Client: The target is the peroxide operon regulator, with this sequence: MAAHELKEALETLKETGVRITPQRHAILEYLVNSMAHPTADDIYKALEGKFPNMSVATVYNNLRVFRESGLVKELTYGDASSRFDFVTSDHYHAICENCGKIVDFHYPGLDEVEQLAAHVTGFKVSHHRLEIYGVCQECSKKENH

The starting binder is: GPNYDEVDDLLIKMFLRPKPEGIMDIEIQVMFLTKKGEVVDKLIVKYSTKDASVENIDRLLKSSILAFALMVKAKQ

A model of the two together, with the target as the first chain:
């Protein structure tokens, strides 16, 4: 599964004219296999042993390339550092209001509502996002006062 | 009034806040954003319900988005 997704992502980059360097391959592979939503610093630290001359700035630059290619989504909440998520399917994010933990979830049917809203307003809406805010199980356990 | 010519993005935020006696307080914010992330227009809808099923939350979410779209249309 992850190997197939990595192959498709590499093909997408090649089709858009992006050169596949060893660093880009490694960063993309890390994202495809990640079950967490890493920051650029998380990626840098994970790969610094393999690429000792790679800077955090290089990681950011490659993440920007992936975002512009539609392969990666940048996630932000409050003042926290941006987290990056590999785009595999339509899914949305639940954010803990207390600790900022992000959990993925699947929600069918929202595309139809976006289309209806565009039809009713007459506006061209390029994208939609759904963010759900609540309290994660860990933080809920701490709310006993 | 709002400058709808700069709209690029539709953002929906939903806040789910459990309350005593099985009540869920639900706040849904629906907004148009510019490409730079600036809010063009926004509607906040609040619900309080004992029915926090996926089916009911789906209904409330969709109703809130439609209400926003109708509000925007009325301002044009």
């Amino acid at each position: 599964m992850a190997a197939h997704e990595l192959k498709e992502a590499l093909e997408t980059l090649k089709e858009t004219g992006v050169r596949i360097t060893p660093q880009r391959h490694a960063i993309l592979e890390y994202l495809v296999n990640s079950m967490a939503h890493p920051t650029a610093d998380d990626i840098y630290k994970a790969l610094e042993g393999k690429f000792p001359n790679m800077s955090v700035a290089t990681v950011y630059n490659n993440l920007r390339v992936f975002r512009e290619s539609g392969l990666v989504k940048e996630l932000t909440y409050g003042d926290a550092s941006s987290r990056f998520d590999f785009v595999t399917s339509d899914h949305y994010h639940a954010i803990c209001e207390n600790c900022g933990k992000i959990v993925d979830f699947h929600y069918p049917g929202l595309d139809e509502v976006e289309q209806l809203a565009a039809h009713v307003t007459g506006f061209k809406v390029s994208h939609h996002r759904l963010e759900i805010y609540g309290v994660c199980q860990e933080c809920s356990k701490k709310e006993n006062h | 009034g709002p400058n709808y010519d700069e709209v690029d993005d539709l953002l929906i935020k939903m806040f789910l806040r459990p309350k005593p006696e099985g009540i869920m307080d639900i706040e849904i914010q629906v907004m148009f954003l510019t490409k730079k992330g600036e809010v063009v227009d926004k509607l906040i809808v609040k619900y309080s319900t004992k029915d926090a099923s996926v089916e009911n939350i789906d209904r409330l979410l969709k109703s809130s988005i439609l209400a926003f779209a109708l509000m925007v249309k009325a301002k044009q």

Consultant: All structures and outcomes here are computed predictions, not measurements of affinity.

Client: What do the binder replacements D9->E and F15->Y do?

Consultant: Predicted binding is unchanged. Both lie in the binder's first strand. E9 keeps the salt bridge to target R129 and adds a hydrogen bond to H127, while Y15 rests on target Y133 as the phenylalanine does. The starting design remains the parent.

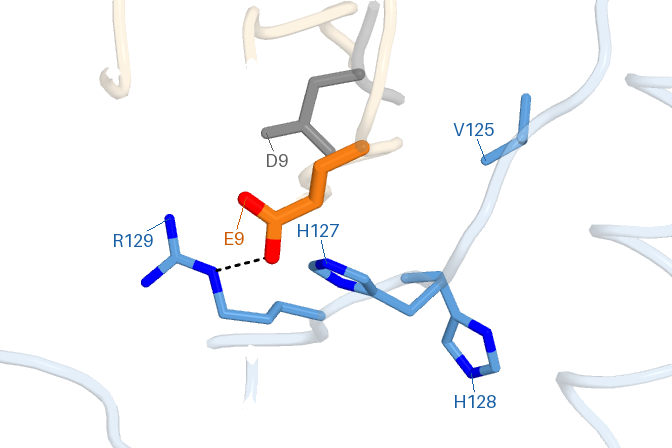
D9->E beside target H127 and R129, with the old side chain gray, the new one orange and target residues blue. The close-ups each come from a single predicted structure, whose polar contacts are dashed; a bond that most other predictions lack is treated as absent in the text.

Client: And D58->T with L70->F, in the helix?

Consultant: The prediction stays level. T58 still touches target Y107 but loses the aspartate's hydrogen bond, and F70 makes fuller contact with target V120. Either these changes offset each other or neither matters much.

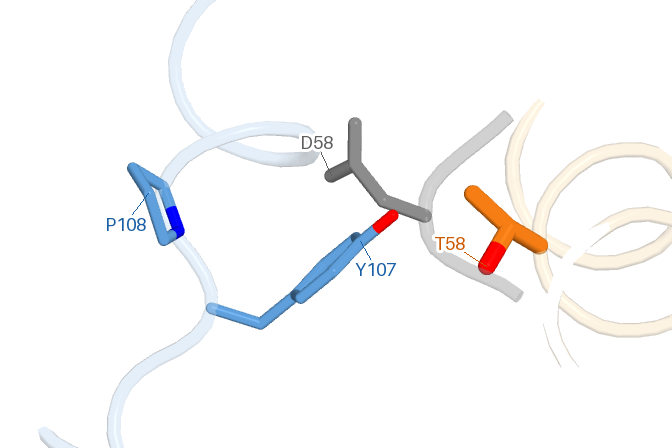
D58->T near target Y107 and P108.

Client: How about M14->I with I65->M?

Consultant: This variant ties with the parent in the prediction. Strand position 14 shifts its side-chain contact from target I132 to L130, keeping its backbone hydrogen bonds to E131 and Y133. In the helix, M65 reaches target A117 as well as V113. Both positions stay hydrophobic.

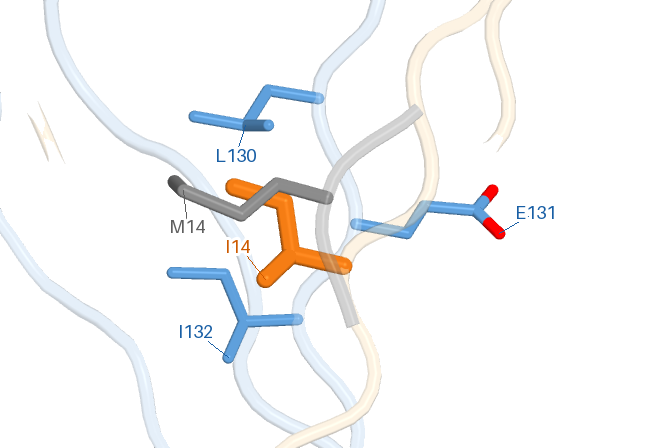
M14->I with target L130, E131 and I132.

Client: What if D9->E is paired with K75->R?

Consultant: Predicted binding holds steady. E9 again preserves the negative charge facing target R129, and neither lysine nor arginine at helix position 75 makes lasting contact with the target.

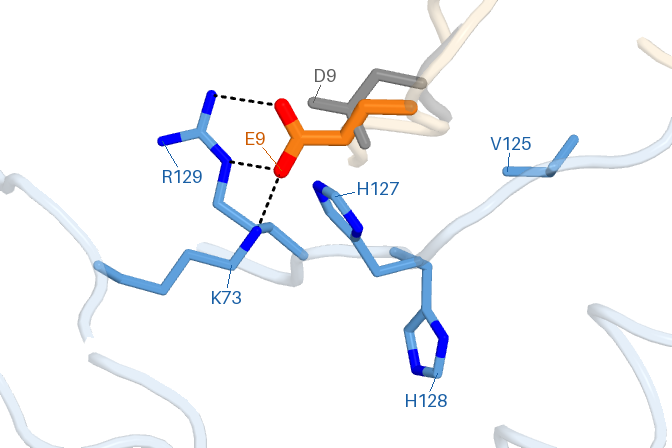
D9->E near target H127 and R129.

Client: What about L10->A and D58->G?

Consultant: They leave predicted binding unchanged. A10 loses contact with target H128 and a backbone bond to H127, and G58 only grazes target Y107. Binder V7 and K62 pick up target F123 and L110, respectively, which may compensate.

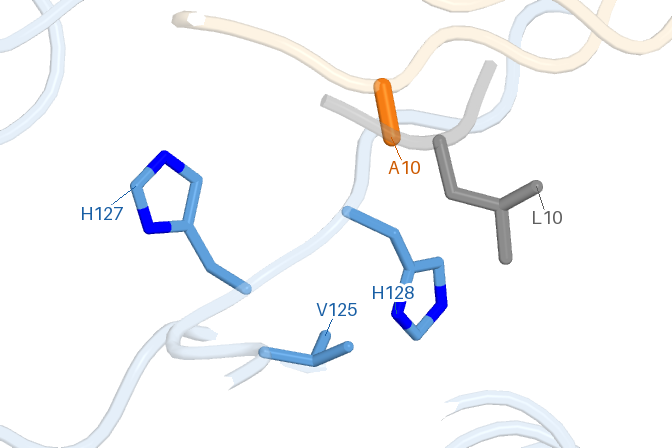
L10->A beside target V125, H127 and H128.

Client: And L10->F with K73->H?

Consultant: The variant is neither ahead nor behind in the prediction. F10 touches target E114 and H128, retaining the backbone bond to R129. Near the helix end, H73 copies the lysine's hydrogen bond to the backbone of target V120. Position 10 seems to accept very different sizes.

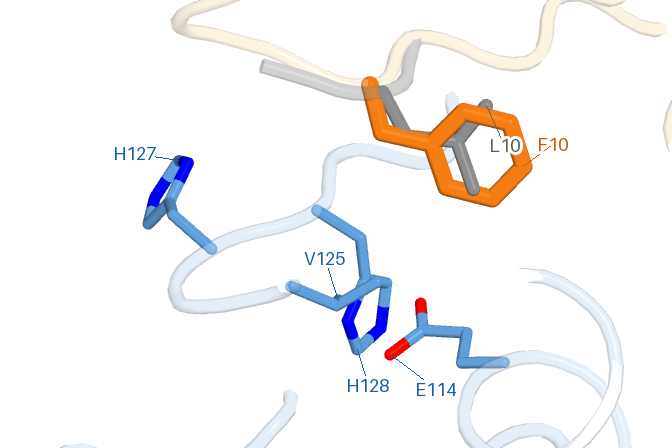
L10->F with target E114 and H128.

Client: How do L16->H and I65->S fare?

Consultant: Predicted binding is about the same. H16 gives up the leucine's contact with target I132 but keeps its backbone bond to Y133, and the small, polar S65 scarcely reaches target V113. Neither hydrophobic contact appears essential, though a new salt bridge from binder K62 to target E112 could mask a cost.

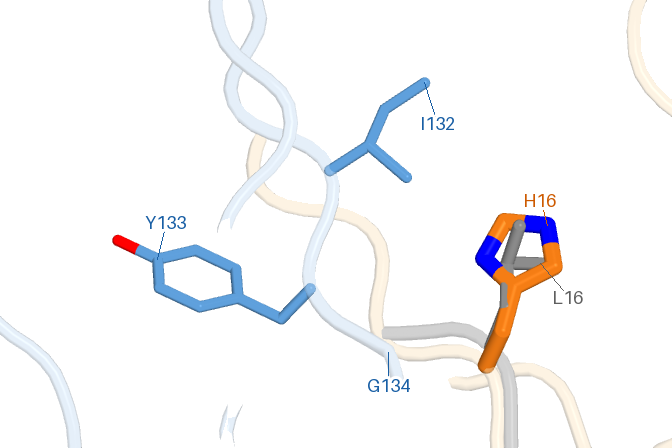
L16->H near target I132 and Y133, with the old binder laid onto the new pose.

Client: What happens with I12->A and L16->P?

Consultant: Predicted binding is sharply reduced, and the binder cannot be placed reliably. In the parent, I12 lies against target L130 while its backbone pairs with R129 and E131. Alanine removes most of that side chain, and proline at 16 lacks the amide hydrogen used in strand pairing. Either could undermine the sheet shared with the target.

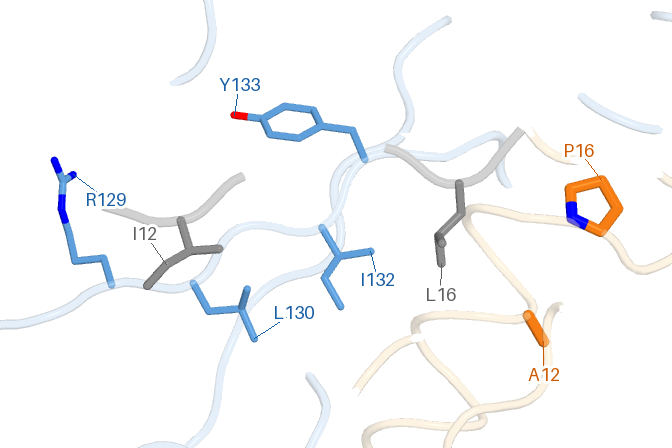
L16->P and I12->A laid onto the parent's pose, near target R129, L130, I132 and Y133.

Client: What about L11->I and A69->G?

Consultant: There is no real change in predicted binding. In the strand, I11 keeps target R129 but loses E131. In the helix, G69 gives up target A117 and only brushes V120. The alanine's contribution may be small.

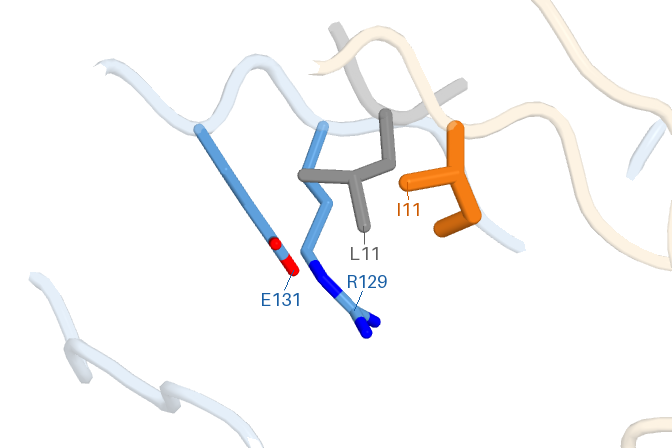
L11->I beside target R129 and E131.

Client: And R17->K with V72->I?

Consultant: The prediction puts them level with the parent. K17, at the strand's end, loses the salt bridge to target E97, suggesting it is dispensable. I72 meets target T121 and F123 just as valine does.

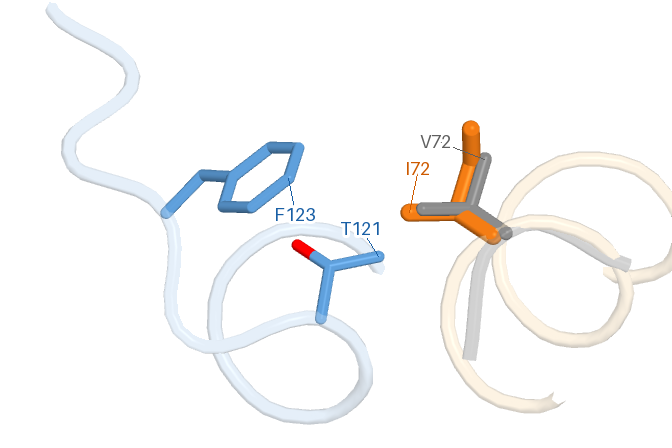
V72->I with target T121 and F123.

Client: How about D8->Q and I12->Q?

Consultant: This variant comes out far behind in the prediction, with no dependable placement on the target. The parent's D8 hydrogen-bonds to target S126, and its I12 covers target L130. Glutamine would put a polar amide against that leucine. Position 12 is common to both setbacks, which casts suspicion on it, but it never changes alone.

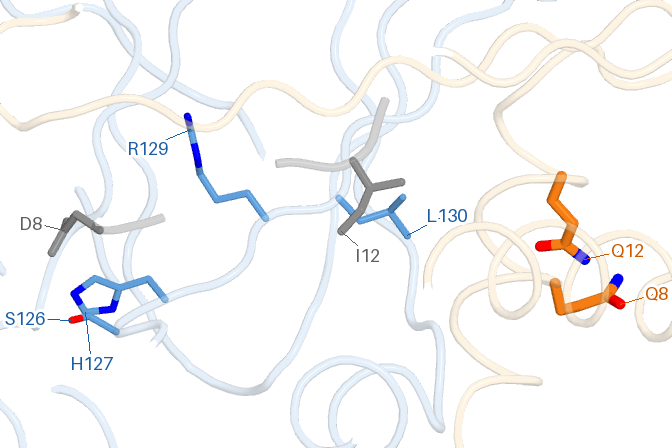
I12->Q and D8->Q laid onto the parent's pose, near target S126, R129 and L130.

Client: What do D58->R and K62->L do?

Consultant: Predicted binding is unchanged. R58 leaves target Y107 and skims the loop from P108 to L110, while L62 trades target V113 for a faint touch on L116. This part of the helix seems tolerant even of charge reversal.

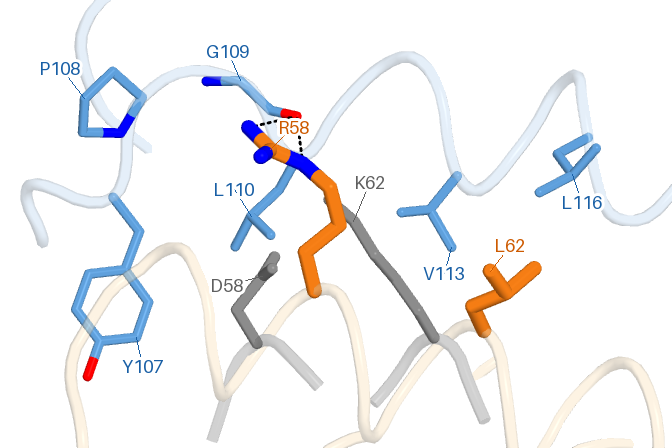
D58->R and K62->L near target Y107, L110, V113 and L116.

Client: And V72->I with K73->Y?

Consultant: They make no appreciable difference to predicted binding. I72 retains target T121 and F123. Y73 stays against target V120 without the hydrogen bond to its backbone, so that bond looks optional.

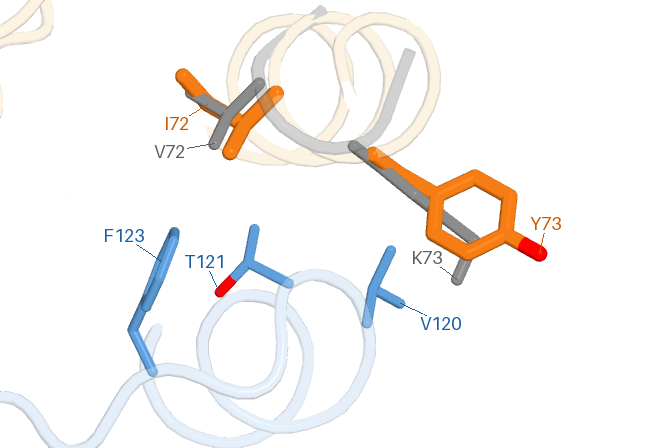
V72->I and K73->Y with target V120, T121 and F123.

Client: What about D8->F and F15->M?

Consultant: The variant comes out far ahead in the prediction and becomes the parent. F8 gives up the aspartate's side-chain bond to target S126, but lies against F123 and pairs its backbone with K124 as well as S126. Binder P2 and V7 also gain contacts there, while M15 stays on target Y133. Covering a hydrophobic ring and extending the strand pairing plausibly explain the gain, though the replacements are not separated.

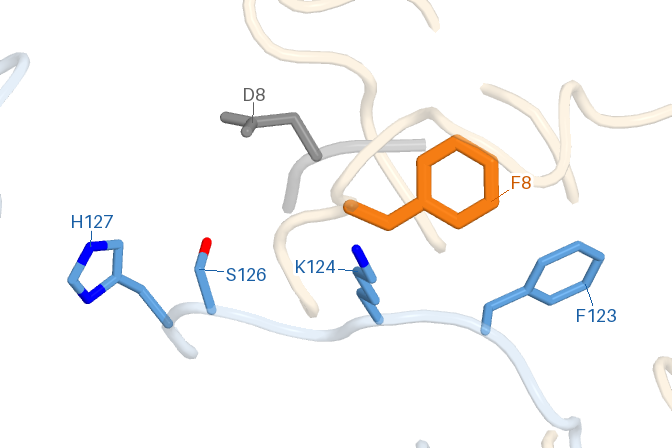
D8->F with target F123, K124 and S126.

Client: On that parent, what do E6->Y and L16->W do?

Consultant: Predicted binding is greatly reduced, and the pose shifts. E6, in the loop before the strand, hardly reaches target K124, but Y6 takes over F8's place against F123, K124 and S126. F8 moves toward target E114, and W16 loses target I132 and the backbone bond to Y133. The strand appears to slip by two residues, and either replacement could drive that.

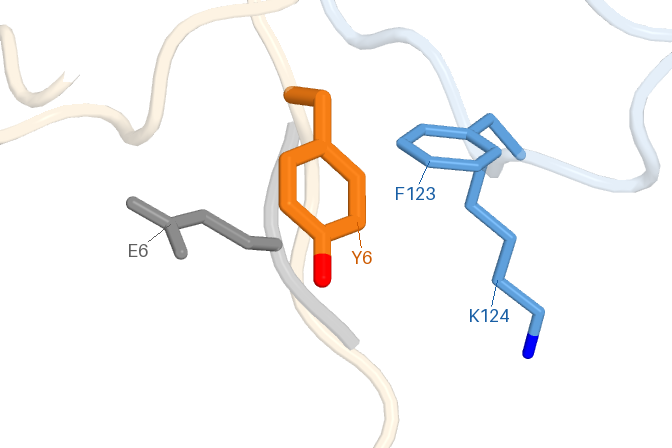
E6->Y near target F123 and K124, with the old binder laid onto the new pose.

Client: And E6->M with F8->I?

Consultant: This falls far behind in the prediction, again with a shifted pose. M6 occupies the site by target F123, and I8 pairs with target H127 and R129, the former partners of binder L10. Both shifted variants have a large, hydrophobic residue at 6, which may compete for position 8's site, though losing F8 could also matter here.

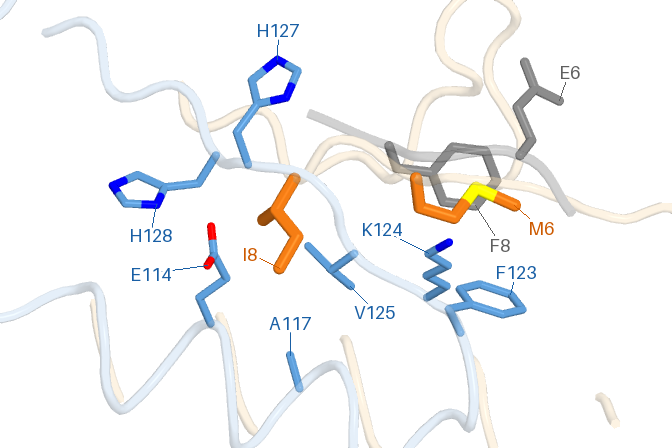
F8->I and E6->M near target F123, V125 and H128, with the old binder laid onto the new pose.

Client: How do M15->Y and A69->L fare?

Consultant: Predicted binding is improved, making this the new parent. Y15 keeps the contact with target Y133. Where A69 touches only target V120, L69 spans L116, A117, V120 and T121. Better filling of this largely nonpolar helix surface is the likelier cause, although Y15 may contribute.

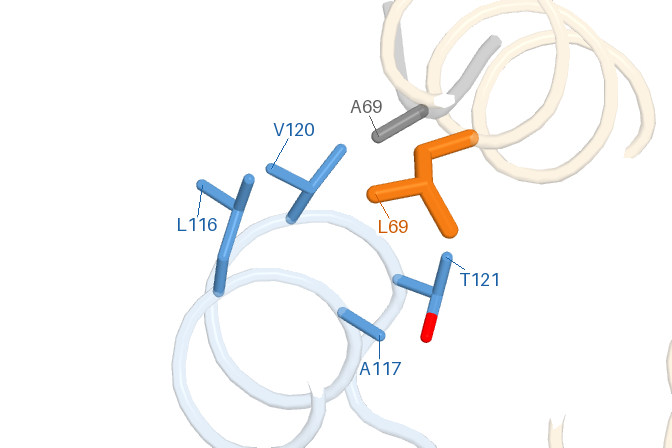
A69->L with target L116, A117, V120 and T121.

Client: What about Y4->F and I12->W?

Consultant: The prediction shows a tie with the parent. F4, in the opening loop, loses target F123. W12 keeps its backbone bonds and target L130, and also reaches L110, V113 and H128, while binder F32 loses target A117 and V125. A large hydrophobic residue evidently fits at 12, without a net gain in this pairing.

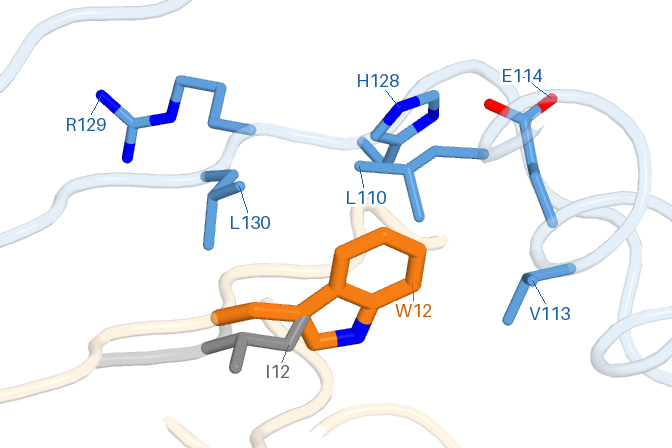
I12->W with target L110, V113, H128 and L130.

Client: And F8->E with I65->A?

Consultant: Predicted binding drops steeply, so the parent stays. E8 loses target F123 and the backbone bond to K124, while A65 touches target V113 instead of L110. Since serine at 65 is tolerated in the starting design, exchanging the ring at 8 for a charge is the more probable cause.

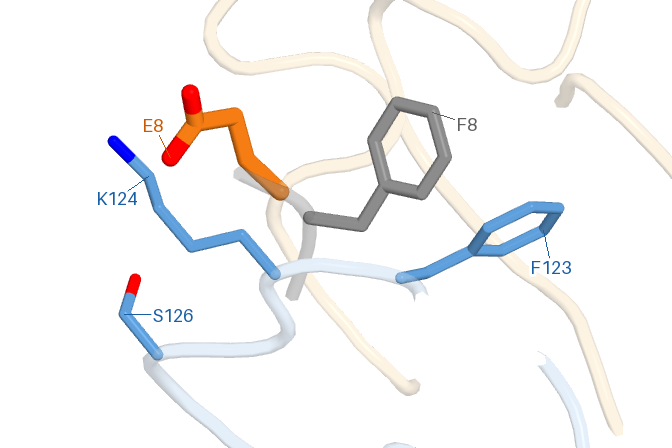
F8->E near target F123, K124 and S126.

Client: Which design is best overall?

Consultant: The one carrying D8->F, F15->Y and A69->L, which is far ahead of the start in the prediction: GPNYDEVFDLLIKMYLRPKPEGIMDIEIQVMFLTKKGEVVDKLIVKYSTKDASVENIDRLLKSSILAFLLMVKAKQ

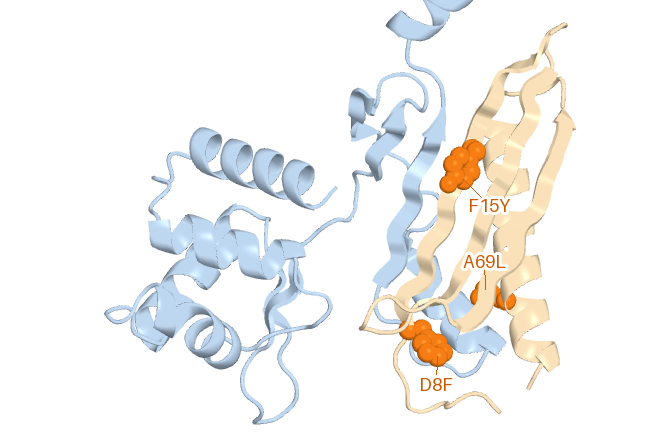
The final complex, with the target pale blue, the binder pale orange and side chains that differ from the start as orange spheres.

Client: So what does this target want from a binder?

Consultant: The predictions favor a strand, binder positions 8 to 16, whose backbone pairs with the target from K124 to Y133. They favor phenylalanine at 8 against target F123, and a sizeable hydrophobic residue, isoleucine or tryptophan, at 12 over target L130. In the helix, they favor leucine at 69 against target L116 to T121. Binder F32, never varied, and V72 add nonpolar contact around target T121 and F123. Position 15 accepts an aromatic residue or methionine against target Y133, while 10, 58, 62 and 73 are permissive.

The predictions argue against a charge at 8, a small or polar residue at 12, proline or tryptophan at 16, and a bulky hydrophobic residue at 6 that might pull the strand out of register. Each of these preferences is inferred from paired replacements.